Changing a nanobody against a WYL domain-containing protein

The target is a WYL domain-containing protein from Bacillaceae, possibly a single domain of it: MERAALAKFVEQQVTIIYMAKDGSLTKRQVKIERINEASVTGYCYLRKQLRTFRMDRILAIQPQRNMWRMSS

The starting binder is a nanobody (VHH), numbered sequentially along its chain: EVQLVESGGGLVQPGGSLRLSCAASGRTSGTIGMGWFRQAPGKGRELVASISGMLGSTYYPDSVEGRFTISRDNAKRMVYLQMNSLRAEDTAVYYCAAAYLDDGGKLTQYWGQGTQVTVSS

Predicted complex (target, then binder):
Amino acid sequence: MERAALAKFVEQQVTIIYMAKDGSLTKRQVKIERINEASVTGYCYLRKQLRTFRMDRILAIQPQRNMWRMSS
Amino acid sequence: EVQLVESGGGLVQPGGSLRLSCAASGRTSGTIGMGWFRQAPGKGRELVASISGMLGSTYYPDSVEGRFTISRDNAKRMVYLQMNSLRAEDTAVYYCAAAYLDDGGKLTQYWGQGTQVTVSS
């Protein structure tokens, strides 16, 4: 059920609010590529690399209506 | 603003159990997650349990997995930490924390004052 709710974000640009192992919170702007059993894999635009996020540490996923603003 | 008040700490023997409670008040509608942290004397604060607001998923570090359980009651604005099979190394001040995301996307973390848990023979 909860994984099914996430499926609608595949191929979408989203902001992920992620809790690291030490409890620190970060925002991650990514394009979700796939939803696995216990993780989400997506491309991080800022870092220009794929990242895998543990599903149990994702606190929120929000659609990105506007692309995050890139400064040259 | 969110206020958090912990309760339920105390003195317990090794192998015992305690249940901590955290009451949230104020503007709680932006809360996207809750967690419990602990700080032992001379050590940094460490995460021991979290629960995601979106998925309801729980996370535990290896040191407490299988012994601690976080749960929530959204109608009562309560979060709980059930601690079983307590060990001396679990002795710490336990803090409730809330991750809050406002309409403008600002991320803020709120903390309670803490409750002492002491595990000693």

Every structure and every effect on binding described here comes from computation, so each is a prediction rather than a measurement.

1. Carrying G53F in CDR2, the binder is predicted to attach to the target more firmly. Gly53 only grazes the target's Leu59, and the new ring makes no steady contact with the target at all. The differences lie elsewhere: the binder's Leu55, Ala99 and Leu107 pick up the target's Ile58, Leu25 and Lys27, respectively, while its Ser50 leaves Met19 and its Ser57 leaves Asp56. The benefit is presumably indirect, perhaps because replacing a flexible glycine restricts the loop and alters how the binder sits. This mutant becomes the running best.

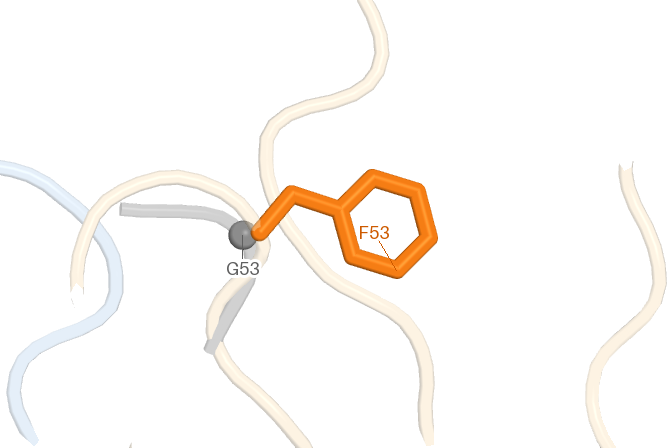
G53F, with no target residue near enough to draw; in the close-ups the old side chain is gray, the new one orange and target residues blue. Only one of the repeated predictions is pictured each time, with dashes for its possible hydrogen bonds; the text follows the consensus of the predictions, so the two can differ.

2. In the L55F mutant, the binder's predicted hold on the target is about the same. Leu55, in CDR2, rests against the target's Ile58. Phenylalanine keeps that contact and spreads across Met1, Leu6, Leu59, Ala60 and Ile61, a largely hydrophobic surface that should suit a ring. The binder's Leu101 also gains Ile17, but its Met54 loses Ile61. The ring may partly be taking over surface that its neighbour already covered, so that touching more residues brings no net gain. Leu55 stays.

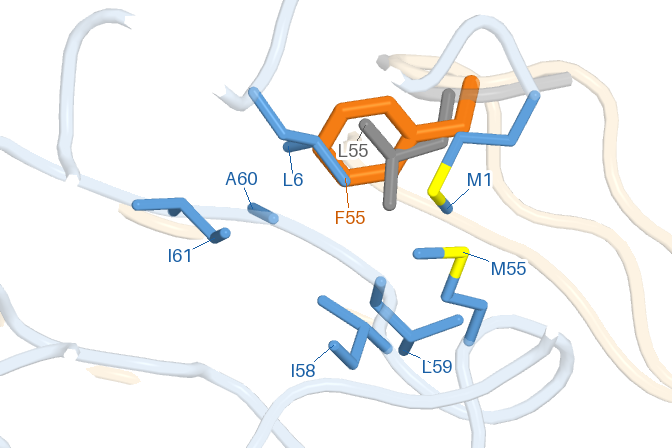
L55F among the target's Met1, Leu6, Met55 and Ile58 to Ile61.

3. Following L101Q in CDR3, the modelled complex shows essentially unchanged binding. Leu101 only brushes the target's Gln62, whereas glutamine forms a hydrogen bond with it. Pairing two amides is reasonable chemistry, but both can bond just as well to water, which may be why the new bond earns so little. The change is not carried forward.

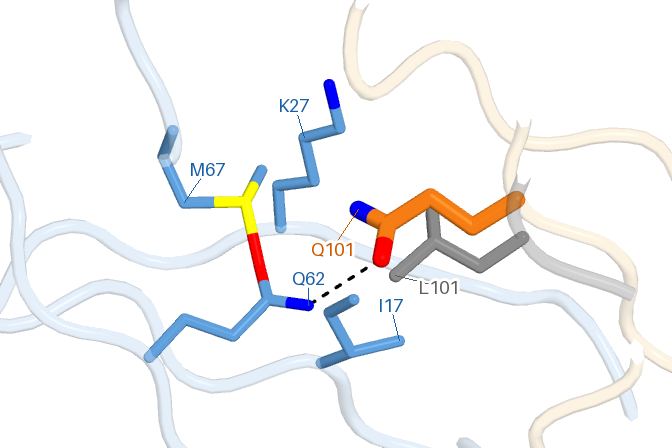
L101Q with the target's Ile17, Lys27, Gln62 and Met67.

4. Q109R in the binder's CDR3 is expected to raise affinity for the target. Gln109 lies against the target's Leu25. Arginine preserves that packing and adds a hydrogen bond to the backbone of Gly23. It seems well suited to this strand, with a long aliphatic stem to lay over the leucine and a guanidinium tip to donate to a backbone carbonyl. Elsewhere, the binder's Ser50 regains Met19 and its Ala99 slips off Leu25. The running best now carries G53F and Q109R.

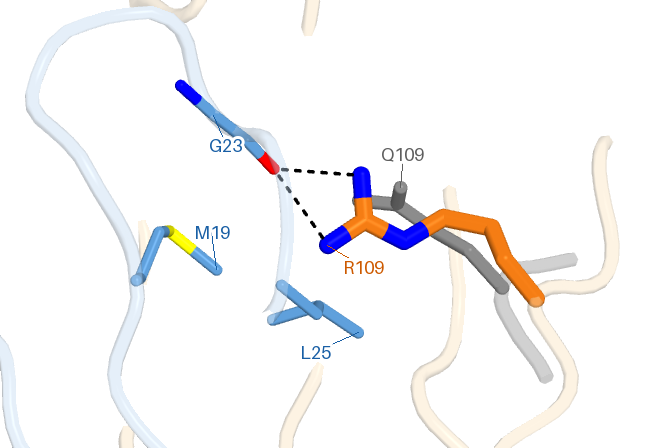
Q109R beside the target's Met19, Gly23 and Leu25.

5. All told, the Y59T mutant is predicted to bind the target more weakly. The binder's Tyr59, in CDR2, lies against Asp56 and Arg57 in a target loop. Threonine loses Arg57 and hardly reaches Asp56. A flat ring gives these charged side chains a broad face to rest on, and a short, branched residue is probably too small to replace it. Tyr59 is retained.

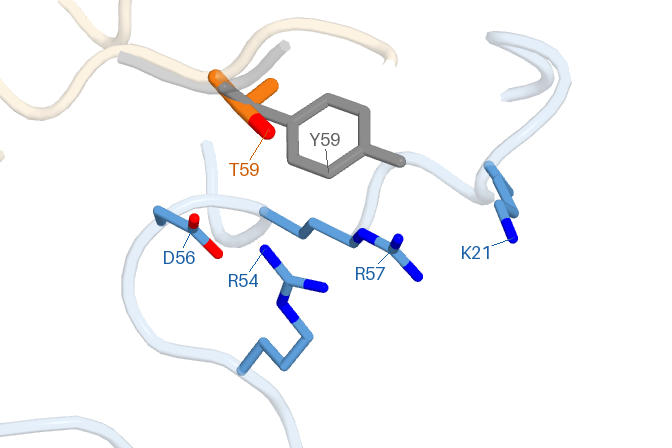
Y59T facing the target's Lys21, Arg54, Asp56 and Arg57.

6. With I32K in CDR1, the binder should, by prediction, attach more firmly. Ile32 sits against the target's Ile17, Leu59 and Ala60, an apparently good hydrophobic match, and lysine keeps only Ala60. Meanwhile CDR3 makes more contact, with Ala99 returning to the target's Leu25, Leu101 reaching Ile17 and Leu107 adding Thr26, while the binder's Leu47 and Ser50 both lose Met19. The lysine's own contacts do not explain the gain. Possibly, removing the branched isoleucine lets CDR3 settle closer to the target's strands. I32K joins G53F and Q109R in the running best.

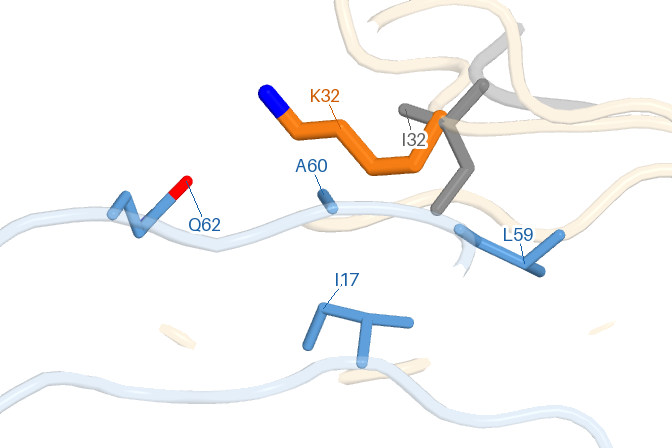
I32K with the target's Ile17, Leu59, Ala60 and Gln62.

7. In the S52F mutant, the predicted hold on the target is far weaker. Ser52, in CDR2, sits against the target's Leu59 and hydrogen-bonds to its backbone. With phenylalanine here, the binder finds no reliable placement on the target, so there are no new contacts to read. The likely trouble is that the ring removes the hydroxyl and needs much more room, just where the two proteins come close. The serine stays.

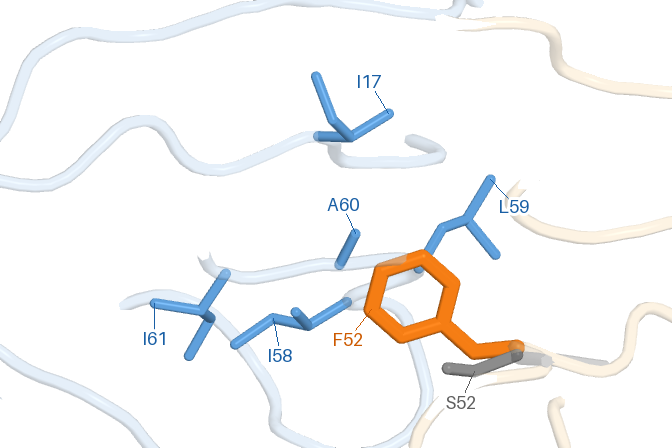
S52F laid onto the earlier design's pose, with the target's Ile17 and Ile58 to Ile61.

8. Following R109N, the complex shows severely impaired binding in the prediction. The binder's Arg109 both covers the target's Leu25 and bonds to the Gly23 backbone, and with asparagine no trustworthy arrangement of the complex emerges. Asparagine can donate hydrogen bonds, but it is shorter than either arginine or the original glutamine, both of which lie against Leu25. I would infer that reach matters here. The running best keeps Arg109.

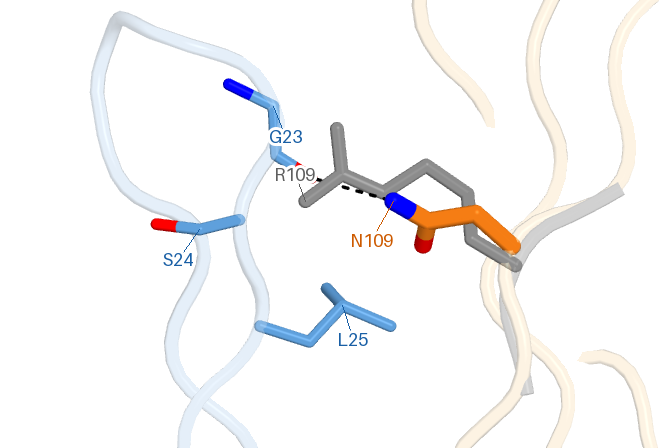
R109N near the target's Gly23, Ser24 and Leu25.

9. L55Y in the binder is expected to lower affinity sharply. In the running best, Leu55 nestles against the target's Leu6 and Ile58. Tyrosine gives up both, lying instead on Met1, Leu59 and Ala60 and bonding to the backbone of Ile61, while the binder's Met54 loses its packing against Met1 and Ile61. Phenylalanine was tolerated here, albeit in an earlier background, so the hydroxyl is the natural suspect. Its need for a polar partner may draw the ring away from the hydrophobic site and displace Met54. The change is dropped.

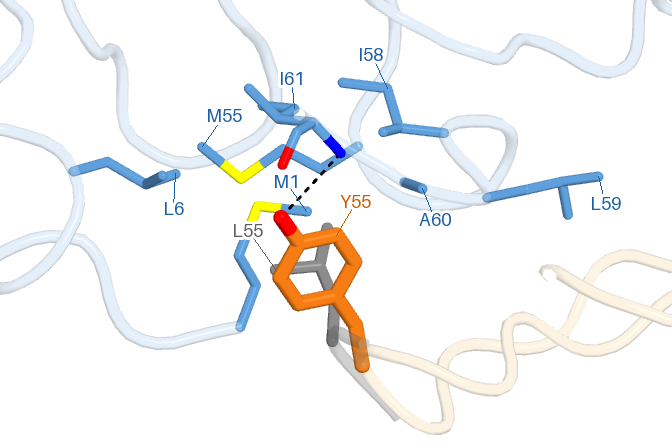
L55Y among the target's Met1, Leu6, Met55 and Ile58 to Ile61.

10. On balance, the F53L mutant is computed to bind the target no differently. Phenylalanine and leucine at this CDR2 position both make only glancing contact with the target's Leu59. That fits an indirect role for the earlier G53F change: what seems to count is having a substantial side chain in place of glycine, and it need not be aromatic. Phe53 remains in the running best.

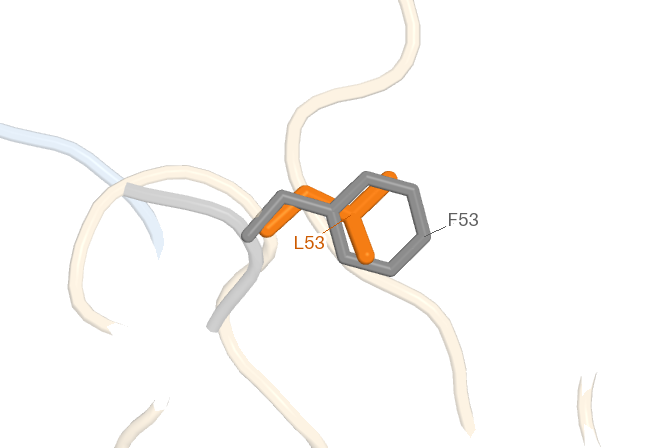
F53L, with no target residue close enough to be drawn.

11. Carrying R109E, the binder is predicted to attach much less firmly. Glutamate still lies against the target's Leu25 and even bonds to its backbone, but arginine's bond to Gly23 is gone, and the binder's Leu107 loses Lys27. A carboxylate cannot donate to a backbone carbonyl, and it may be costly to place against a leucine. Glutamine, of nearly the same size, served in the starting design, so length alone seems insufficient: the position appears to want a hydrogen-bond donor at the tip as well. Arg109 stays.

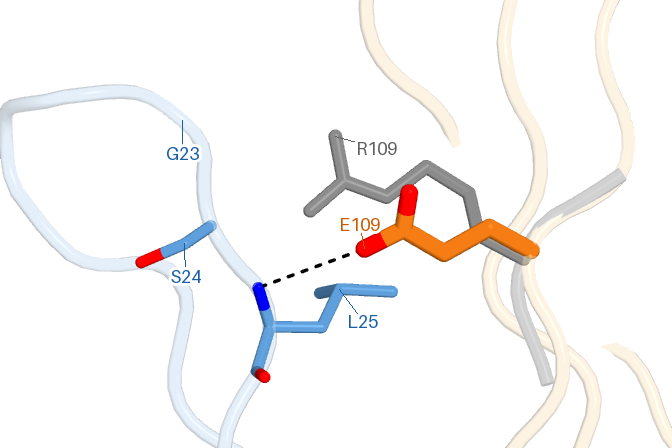
R109E alongside the target's Gly23, Ser24 and Leu25.

12. In the I51N mutant, the binder's modelled hold is weaker. Both isoleucine and asparagine at this CDR2 position scarcely meet the target's Leu59, so the contacts offer no explanation. In nanobodies this isoleucine usually points into the domain's own core, and a polar replacement might unsettle the support for the neighbouring Ser52. Ile51 is kept.

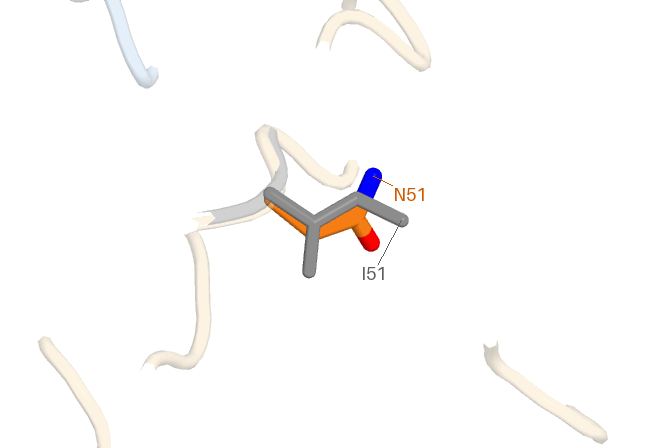
I51N, with no target residue lying near enough to show.

13. Following Y59H, predicted binding is about unchanged. Like tyrosine, the binder's histidine rests against the target's Asp56 and Arg57, and it adds a hydrogen bond to Asp56. Set beside the loss with threonine, this suggests that a flat ring reaching both residues is what matters, and that an extra bond to a charged surface residue adds little. The running best keeps its tyrosine.

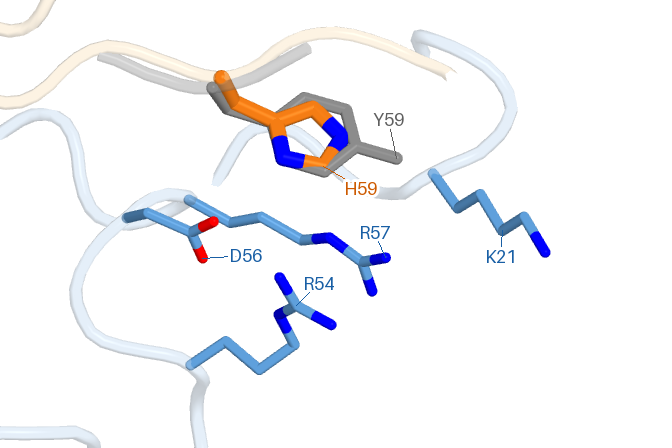
Y59H facing the target's Lys21, Arg54, Asp56 and Arg57.

14. M54I in the binder's CDR2 is expected to lower affinity for the target. Met54 stretches across the target's Met1, Ala60 and Ile61, and its backbone forms a hydrogen bond with that of Met1. Isoleucine loses these interactions and merely skims Leu59 and Ala60. Since both side chains are hydrophobic, shape is the likelier cause: isoleucine is shorter, branches next to the backbone and probably cannot extend as methionine does. The change is not kept.

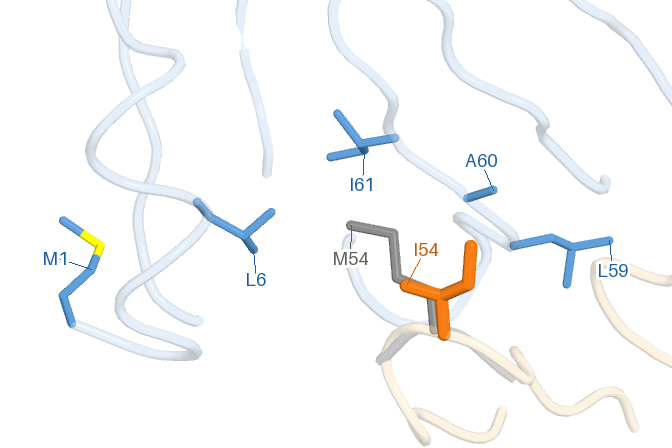
M54I with the target's Met1, Leu6, Leu59, Ala60 and Ile61.

15. Overall, the A99D mutant is predicted to bind the target more weakly. Ala99, in CDR3, touches the target's Leu25, and aspartate touches both Leu25 and Leu59. The binder's Leu47 and Ser50 recover Met19, but its Leu101 loses Ile17 and its Leu107 loses Thr26, two contacts that arrived with I32K. A carboxylate between leucines sheds water without gaining a polar partner, which plausibly costs more than the added contact is worth. Ala99 stays.

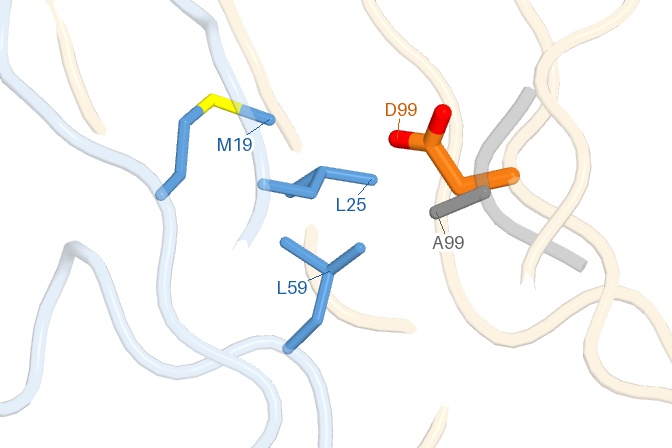
A99D among the target's Met19, Leu25 and Leu59.

16. With M54Q, the binder is computed to attach about as firmly as the running best. Glutamine gives up methionine's packing and backbone bond with the target's Met1, but holds on to Ala60 and Ile61 and bonds to the Ile61 backbone. The binder's Lys32 also gains a hydrogen bond to Gln62. That polar glutamine is tolerated where isoleucine is not suggests that a long, flexible side chain matters more here than hydrophobicity. With no clear gain, Met54 is retained.

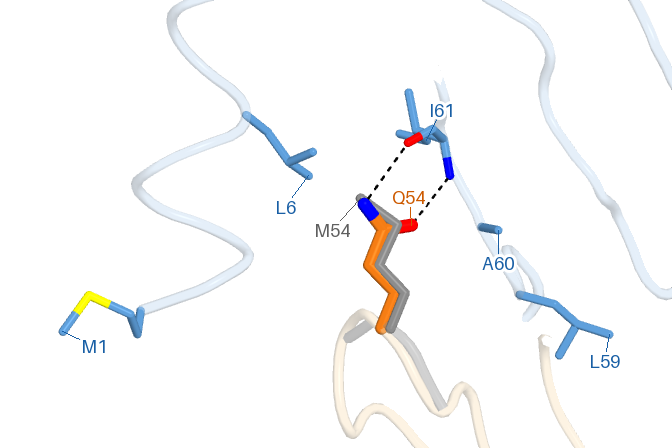
M54Q with the target's Met1, Leu6, Leu59, Ala60 and Ile61.

17. In the G33K mutant, the predicted hold on the target is much weaker. Gly33, in CDR1, makes only the faintest contact with the target's Leu59, yet with lysine the binder has no dependable position on the target. The glycine may be valuable for the space it leaves, with no room for a long, charged side chain so near Leu59, though an effect on the loop's shape is also possible. The change is discarded.

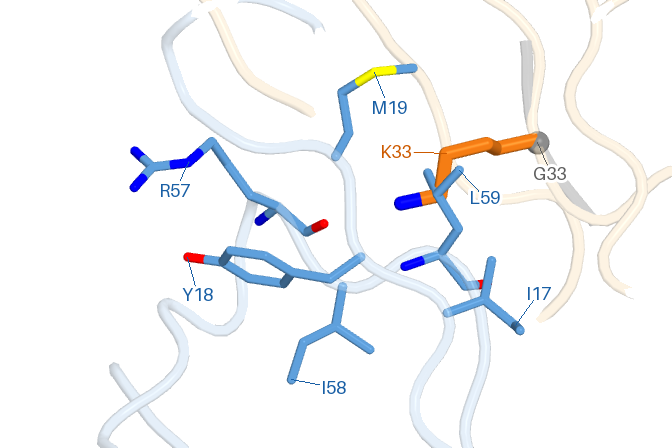
G33K laid onto the earlier design's pose, with the target's Ile17 to Met19 and Arg57 to Leu59.

The best design overall carries I32K, G53F and Q109R. It is predicted to bind far better than the starting nanobody, although confidence in its modelled interface is only moderate.

Its sequence is: EVQLVESGGGLVQPGGSLRLSCAASGRTSGTKGMGWFRQAPGKGRELVASISFMLGSTYYPDSVEGRFTISRDNAKRMVYLQMNSLRAEDTAVYYCAAAYLDDGGKLTRYWGQGTQVTVSS

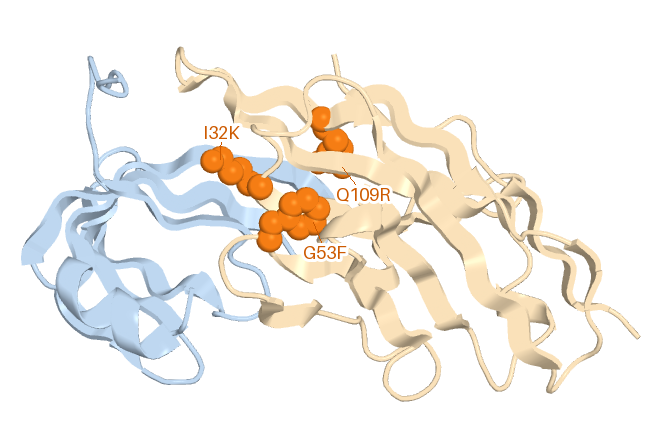
The whole final complex, with the target pale blue, the binder pale orange and the side chains that differ from the start as orange spheres.

The predictions favor a binder that covers the target's hydrophobic strand residues while bonding to the nearby backbone. On the CDR3 side, position 109 does best with arginine, which spans the target's Leu25 and reaches the Gly23 backbone; a short amide or an acid fares badly. Position 99, also against Leu25, prefers small, nonpolar alanine to aspartate. The binder's Leu101 and Leu107 cover Ile17 and the Leu25 to Lys27 stretch, Gly105 bonds to Lys27, and framework Phe37 and Leu47 sit over Gly23, although of these only position 101 was varied.

In CDR2, the predictions favor a small hydrogen-bonding serine at 52 against the target's Leu59, and a long, flexible methionine or glutamine at 54 over Ala60 and Ile61. Position 55 wants a purely hydrophobic leucine or phenylalanine against Leu6 and Ile58, and position 59 a tyrosine or histidine ring against Asp56 and Arg57. Lysine at 32 and phenylalanine or leucine at 53 are favored too, apparently for indirect reasons. The things to avoid are bulk at 33 or 52, tyrosine at 55, short branched side chains at 54 or 59, and a polar replacement for Ile51. An extra contact or hydrogen bond is no guarantee of better predicted binding, particularly when the neighbouring residues lose theirs.